# Designing a helical minibinder for a YbaB/EbfC protein

A tyrosine near the target's N-terminus marks one end of a long, mostly helical binding site. The target is a YbaB/EbfC DNA-binding family protein from Schaalia georgiae, and the binder has 72 residues, forming two helices joined by a short loop.

Target sequence: MGTLDDYLQQARDDVLHAQSQAQEVAQYSQRLKRIRQTAIDPTRSVAVTVDASGALLGIETRLAPPAVLAAIVQTYQAARKRANFLLIDEARKSFGDDSRIVRRLEDDLETVDPSRDHRPFQADRYRAERERRRAERESYGY

Starting binder: SLEKLKKQAKEINILIEQIDQIKETLDFLIPDSDGLPRVIRILEDMKDDLQKQKKRLQKVLKKVEAEIKALQ

Here is the predicted structure of the unmutated complex.
């Protein structure tokens, strides 16, 4: 028997364990993809549903029309995807386009290029418009 | 003995084939796990460990084959 036989027995056991782990990870991944969870605020006025990645799937409430709720969900998703695009862009600058870190992020995250999103909310533009409207009211006599 | 060494070389080749099969399975699971970064990390770590084990088995195989040749 000797040391090589002991090494090969350990290698066989490790390979069997890896095969079992691969099957378990595949099953775990499938179960994670099916996760949907809904939370309700303490007053039971708003229900929010998310998936395992934290994506906002829906909002239910009587406090706003369904069209407004759909717009909030869509806008949240767009903002999150735009942030993910910038996160990956910063990783490319830090680690290089061919790094394992960048490839992993690109596989993990949904993105939308902010330069191609023609309807982004821009806080500075929104704030400037509010300031203009206020100034206009004041000059008119309010 | 020569026959024991030949048996051990055959076993090493079988283990290398099994590692390659597991790595192929993991490669199919990685795109299937889009949006689940912790699952992808587990799969990549498993691939890296298997590759290291394959390299060790390949080194052992070369030594066993050299011993077989020396006895023939």
């Amino acid at each position: 028997m000797g040391t090589l036989d002991d090494y090969l027995q350990q290698a066989r056991d490790d390979v069997l364990h890896a095969q079992s782990q691969a099957q378990e990870v595949a099953q775990y991944s499938q179960r994670l993809k099916r996760i949907r969870q809904t939370a309700i605020d303490p007053t039971r006025s708003v229900a929010v549903t998310v998936d395992a990645s934290g994506a906002l799937l829906g909002i239910e409430t009587r406090l706003a029309p369904p069209a407004v709720l759909a717009a909030i969900v869509q806008t949240y998703q767009a903002a999150r995807k735009r942030a993910n695009f910038l996160l990956i862009d910063e990783a490319r600058k830090s680690f290089g386009d061919d790094s394992r870190i960048v490839r992993r992020l690109e596989d993990d995250l949904e993105t939308v290029d902010p330069s191609r999103d023609h309807r982004p909310f821009q806080a500075d533009r929104y704030r400037a418009e509010r300031e203009r409207r206020r100034a206009e009211r004041e000059s008119y006599g309010y | 003995s020569l026959e024991k060494l030949k048996k051990q070389a055959k076993e090493i080749n079988i283990l290398i084939e099994q590692i390659d099969q597991i790595k192929e399975t993991l490669d199919f699971l990685i795109p299937d796990s889009d949006g689940l970064p912790r699952v992808i990390r587990i799969l990549e770590d498993m691939k890296d460990d298997l590759q290291k084990q394959k390299k060790r088995l390949q080194k052992v195989l070369k030594k066993v084959e050299a011993e077989i040749k020396a006895l023939q």

All structures and outcomes here are computational predictions, untested by experiment. Each trial makes replacements in the parent sequence, the best binder so far, and is compared with it.

## Trial 1

Together, L15F, D34Y, L43I and M46Y are predicted to impair binding severely. In the binder's first helix, Phe15 extends leucine's contact with target Arg12 to Leu8 and Ala11. In the second, Tyr46 hydrogen-bonds to the backbone of target Ala18 but loses methionine's contact with Ala22. The binder shifts, and its Leu36 and Pro37 lose contacts. The added aromatic bulk may be responsible, though no replacement can be singled out.

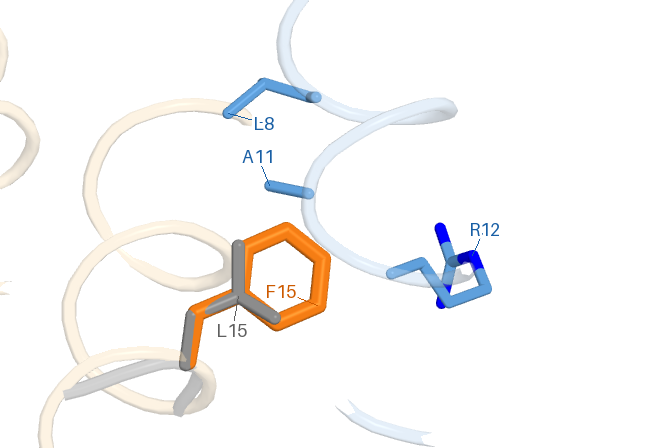
L15F near target Leu8, Ala11 and Arg12, with the old binder laid onto the new pose; the old side chain is gray, the new one orange and target residues blue. Dashes in these pictures mark polar contacts in a single prediction; some don't hold up in repeat predictions, and the text doesn't count them.

## Trial 2

P37L ranks worse. At the start of the binder's second helix, proline rests against target Asp108, whereas leucine meets Leu105. Neighboring binder Leu36 loses target Ser29 and Lys33, suggesting that the larger side chain unsettles the loop.

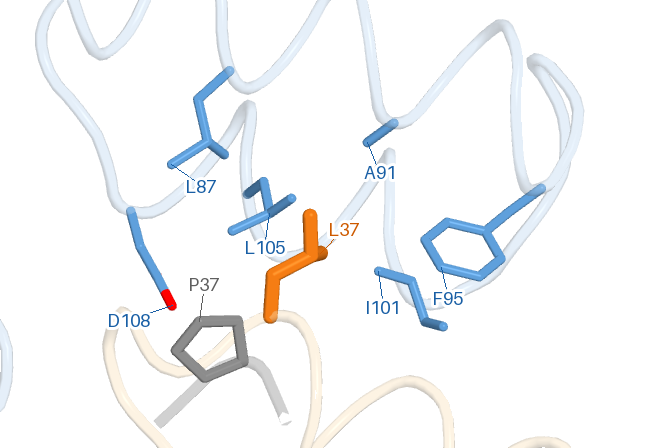
P37L with target Leu87, Ala91, Phe95, Ile101, Leu105 and Asp108.

## Trial 3

R56H leaves predicted binding about the same. Arginine, in the binder's second helix, only grazes target Tyr7, while histidine lies against it and forms a hydrogen bond. The closer contact brings no evident gain, and the parent sequence stays.

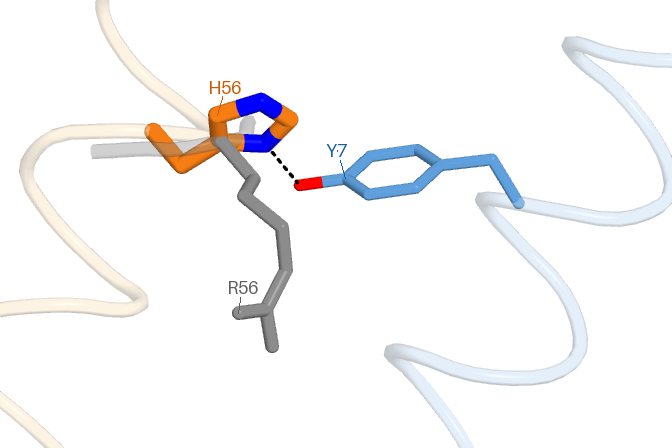
R56H beside target Tyr7.

## Trial 4

The combination L15Q, L43I, R56E and L57Y ranks level with the parent sequence. Binder Gln15 keeps target Arg12 and adds Val15, and binder Tyr57 keeps Tyr7 and adds Ala11. Binder Ile43 still meets target Val25, although Ile42 loses it. Since L43I is tolerated here, it probably does not explain trial 1 alone.

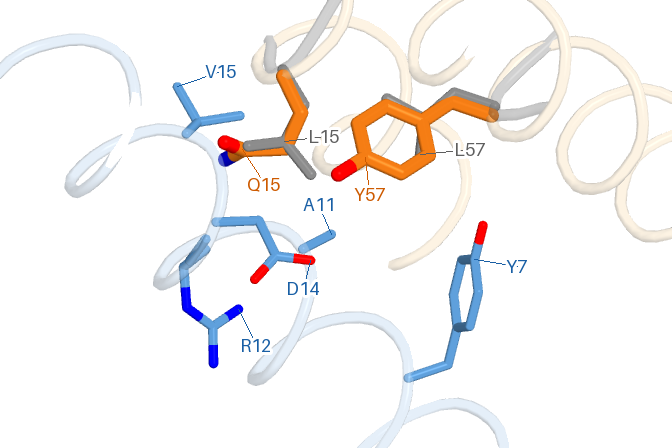
L15Q and L57Y with target Tyr7, Ala11, Arg12, Asp14 and Val15, the old binder laid onto the new pose.

## Trial 5

K23L, D34K, R38P and R56H are jointly predicted to improve binding. In the binder loop, Asp34 only brushes target Asp107. Lysine instead hydrogen-bonds to the backbone of Glu106 and lies against Leu109 and Glu110, and binder Gly35 gains a backbone hydrogen bond with target Asp108.

A positive charge plausibly suits this acidic stretch better than a negative one. Binder positions 23 and 38 make no steady contact and His56 hardly reaches the target, so D34K is the likeliest contributor, but it is not tested alone. All four replacements enter the parent sequence.

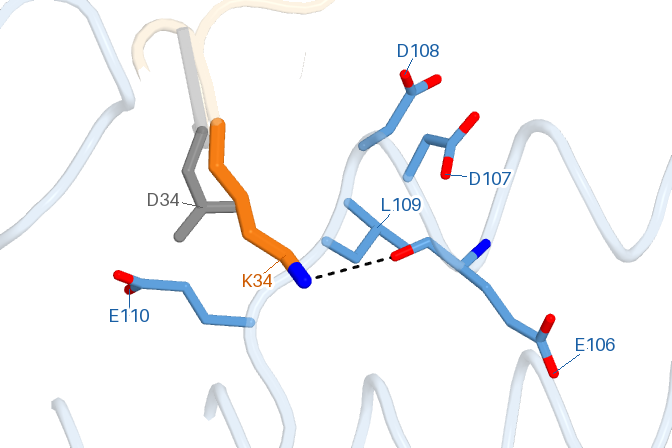
D34K with target Glu106, Asp107, Asp108, Leu109 and Glu110.

## Trial 6

With E44N, the ranking hardly moves. Glu44, in the binder's second helix, forms a salt bridge with target Arg104 but sits near the like-charged Asp107. Asparagine gives up the bridge and hydrogen-bonds to Asp107, while binder Asp48 pairs with Arg104. Gains and losses may cancel, and glutamate stays.

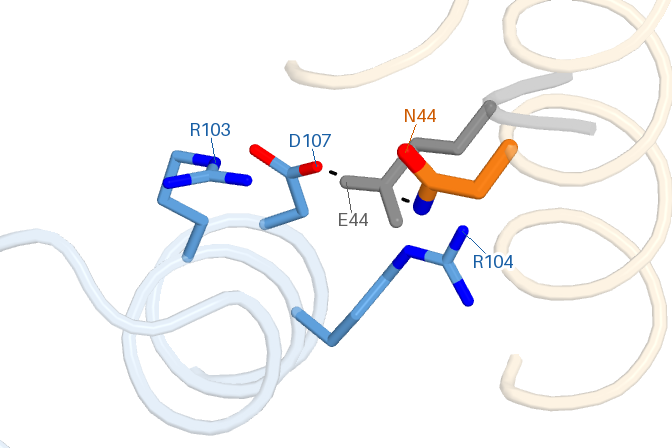
E44N with target Arg103, Arg104 and Asp107.

## Trial 7

L15H, I40Y, I42M and Q53G are predicted to destabilize the complex greatly. Binder His15 keeps target Arg12 but loses leucine's contacts with Ala11 and Val15. Binder Tyr40 hydrogen-bonds to target Asp107 and reaches Arg104, but leaves Asp108. The binder also loses its Glu11 salt bridge to Arg12 and its Ser33 hydrogen bond to Ser29. Glycine at position 53 may additionally weaken the second helix, but the causes cannot be separated.

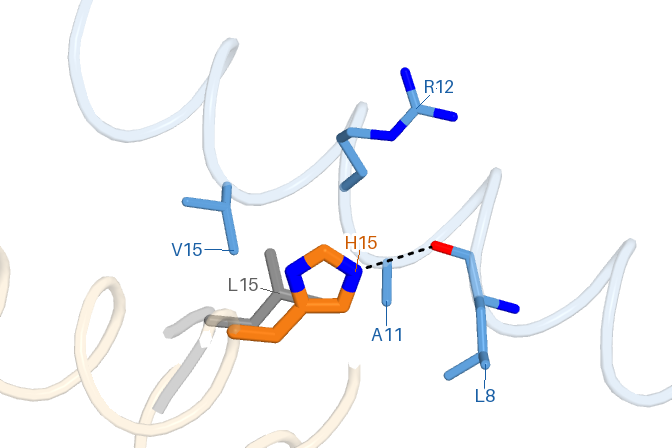
L15H with target Leu8, Ala11, Arg12 and Val15.

## Trial 8

Q8R makes little difference to predicted binding. In the binder's first helix, arginine keeps glutamine's contacts with target Leu4 and Leu8 and turns its hydrogen bond with Asp5 into a salt bridge. Either long polar side chain appears to serve.

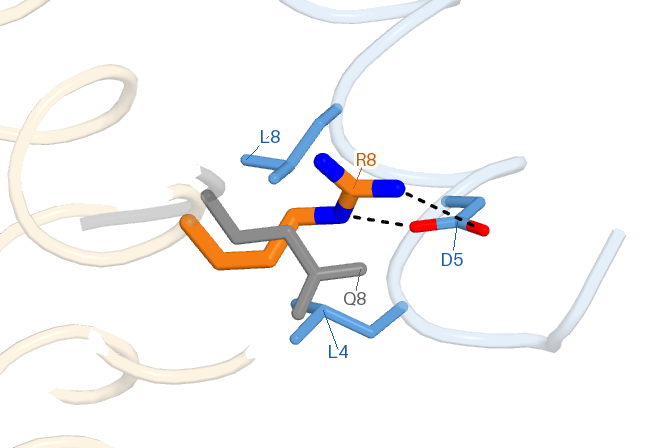
Q8R with target Leu4, Asp5 and Leu8.

## Trial 9

E44A ranks about the same as the parent sequence. Alanine removes both the attraction to target Arg104 and the repulsion from Asp107, supporting the inference that glutamate's benefit and cost roughly balance.

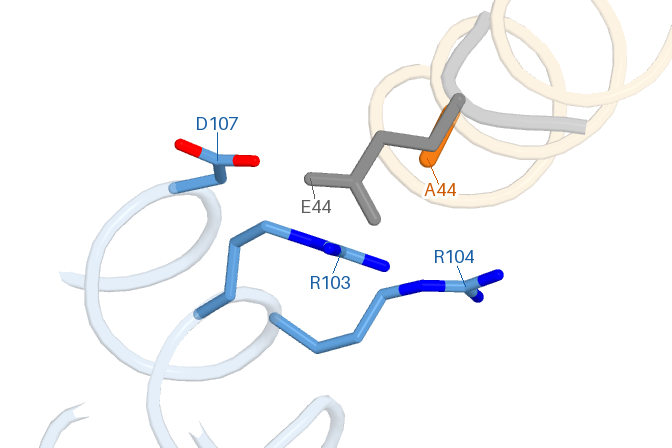
E44A with target Arg103, Arg104 and Asp107.

## Trial 10

Predicted binding is essentially unchanged by V60I. Both side chains, late in the binder's second helix, rest on target Tyr7, and the extra carbon finds no new partner.

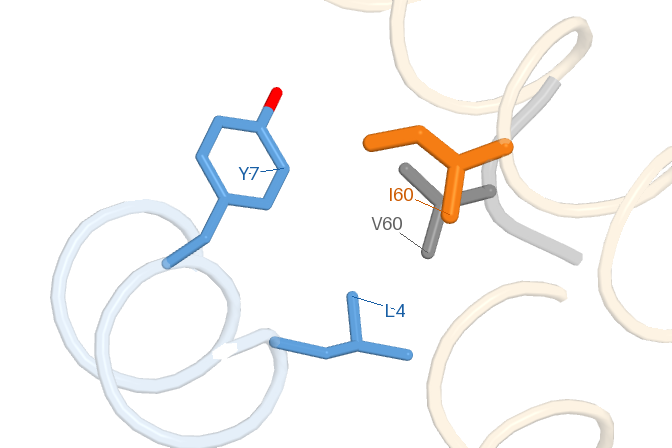
V60I with target Leu4 and Tyr7.

## Trial 11

K4Y, I22M, L26Y and L43A together leave the ranking about where it is. Binder Tyr4 exchanges a salt bridge with target Asp5 for hydrogen bonds to Asp5 and the Met1 backbone. Binder Met22 keeps isoleucine's partners. Binder Tyr26 gains packing against target Ala22 and Val25, while Ala43 loses Val25, so one helix may be compensating for the other.

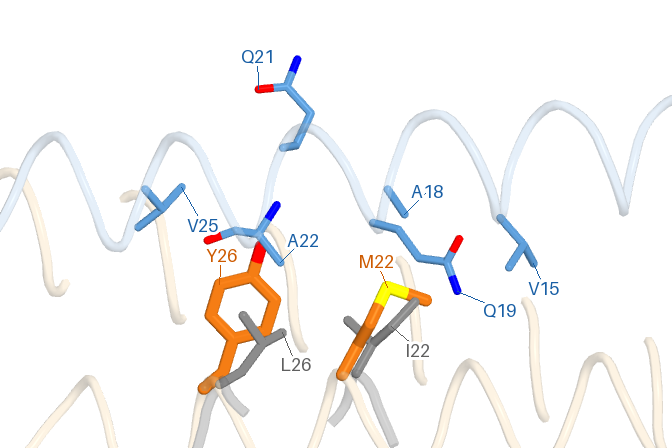
I22M and L26Y with target Val15, Ala18, Gln19, Gln21, Ala22 and Val25.

## Trial 12

P37S is predicted to boost binding. Proline can only rest against target Asp108, whereas serine hydrogen-bonds to it. Binder Lys34 adds a hydrogen bond to the backbone of target Asp107, and binder Glu44 switches its salt bridge from Arg104 to Arg103. Considered alongside leucine in trial 2, this suggests that position 37 suits a small hydrogen-bond donor. Ser37 joins the parent sequence.

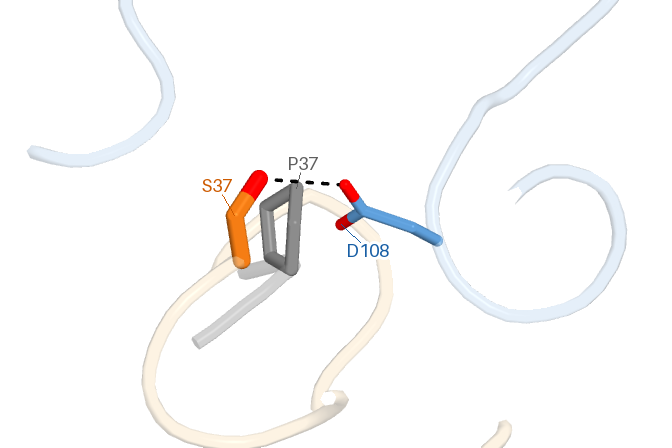
P37S beside target Asp108.

## Trial 13

E44N, made now with Ser37 present, ranks better. Asparagine gives up the salt bridge to target Arg103, removes the like charge near Asp107 and hydrogen-bonds to that aspartate. It also makes a backbone hydrogen bond with Arg104, not seen in trial 6. Ser37 is the only sequence difference between these trials, so it may position this region to favor the amide. Asn44 is carried forward.

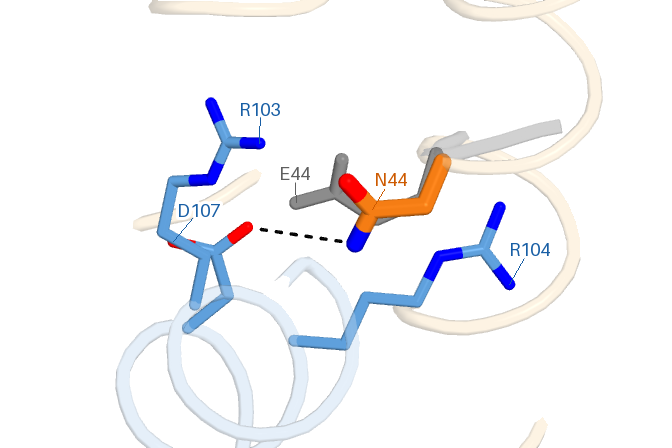
E44N with target Arg103, Arg104 and Asp107.

## Trial 14

L15A has no clear effect on predicted binding, although alanine gives up leucine's packing against target Ala11 and Arg12. That packing appears dispensable, so its partial loss is unlikely to explain trial 7 alone.

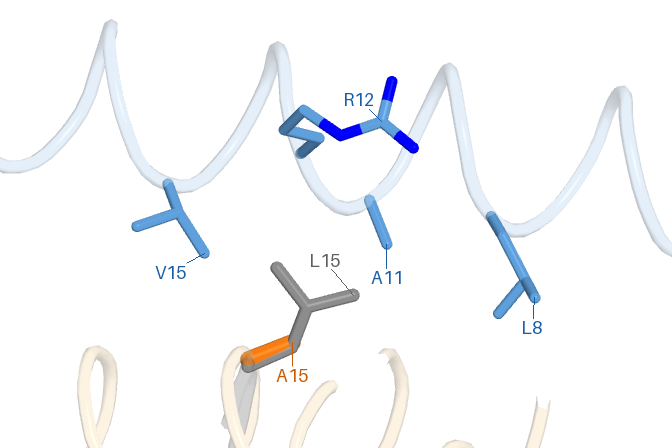
L15A with target Leu8, Ala11, Arg12 and Val15.

## Trial 15

L36F ranks on a par with the parent sequence. In the binder loop, phenylalanine touches the same target residues as leucine: Leu32, Lys33, Ala52 and Ser53. The site seems to accept a ring without rewarding it.

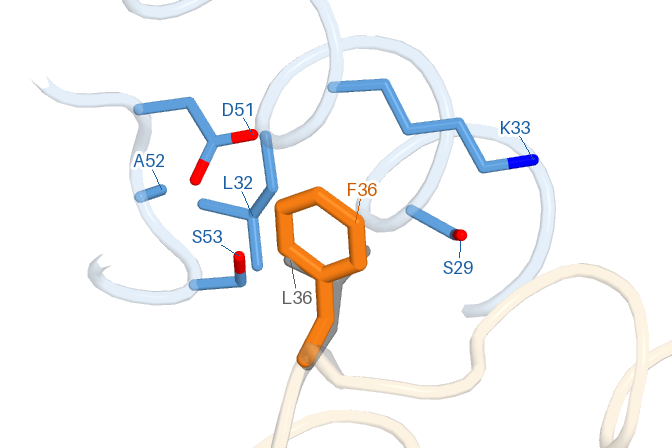
L36F with target Ser29, Leu32, Lys33, Asp51, Ala52 and Ser53.

## Trial 16

I22Q, L29F, I30K and Q53R are together predicted to diminish binding. Binder Lys30 and Arg53 form salt bridges with target Asp107 and Asp14, respectively, and Phe29 keeps target Ala26. However, binder Gln22 trades packing on target Ala18 for a hydrogen bond to the Val15 backbone, and binder Lys34 and Asn44 each lose a backbone hydrogen bond. These losses may outweigh the new charge pairs, though no replacement is isolated.

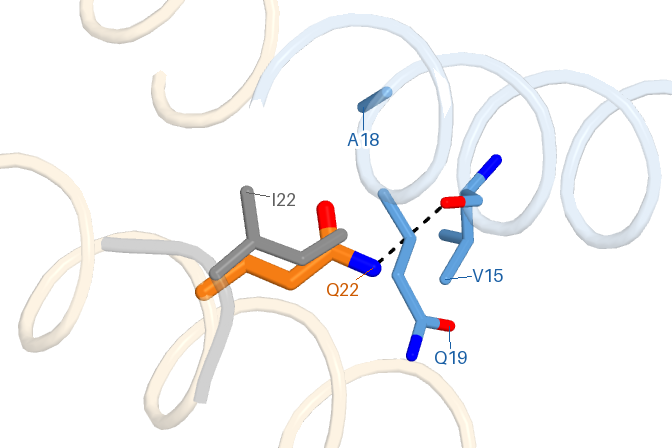
I22Q with target Val15, Ala18 and Gln19.

## What the target favors

The best design comes from trial 13 and carries K23L, D34K, P37S, R38P, E44N and R56H. It ranks far better than the start, with a confidently predicted interface.

Final binder: SLEKLKKQAKEINILIEQIDQILETLDFLIPDSKGLSPVIRILNDMKDDLQKQKKHLQKVLKKVEAEIKALQ

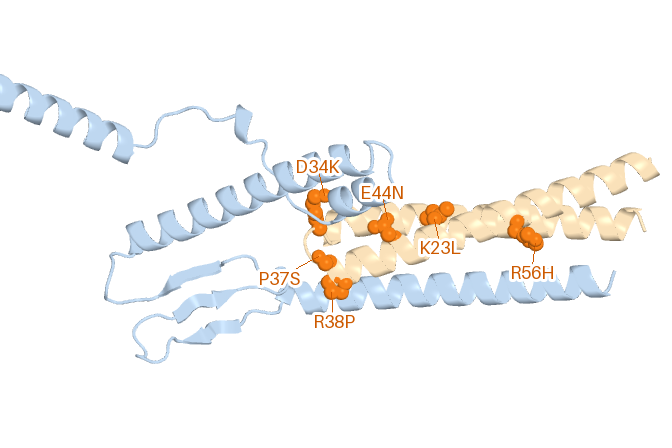
The final complex, with the target pale blue, the binder pale orange and side chains that differ from the start as orange spheres.

The predictions favor hydrogen-bond donors facing the target's acidic stretch from Glu106 to Glu110. Binder Ser37 and, in its presence, Asn44 have the clearest support, while Lys34 is supported as part of a group. Nearby, binder Asp45 and Asp48 pair with target Arg104.

Nonpolar side chains carry much of the remaining modelled interface. Binder Ile22, Ile42, Leu43 and Met46 cover the target helix from Ala18 to Val25, Leu36 lies by target Leu32 and Ala52, and Leu57 and Val60 meet target Tyr7. Binder position 8 accepts glutamine or arginine, 15 accepts alanine, and 36 and 60 accept slightly larger nonpolar residues, all without predicted gain.

The predictions disfavor leucine at position 37 and, less certainly, acidic residues facing target Asp107. They also argue against combinations that add several aromatic side chains while shifting the binder, or that gain salt bridges while losing backbone hydrogen bonds in and near the loop.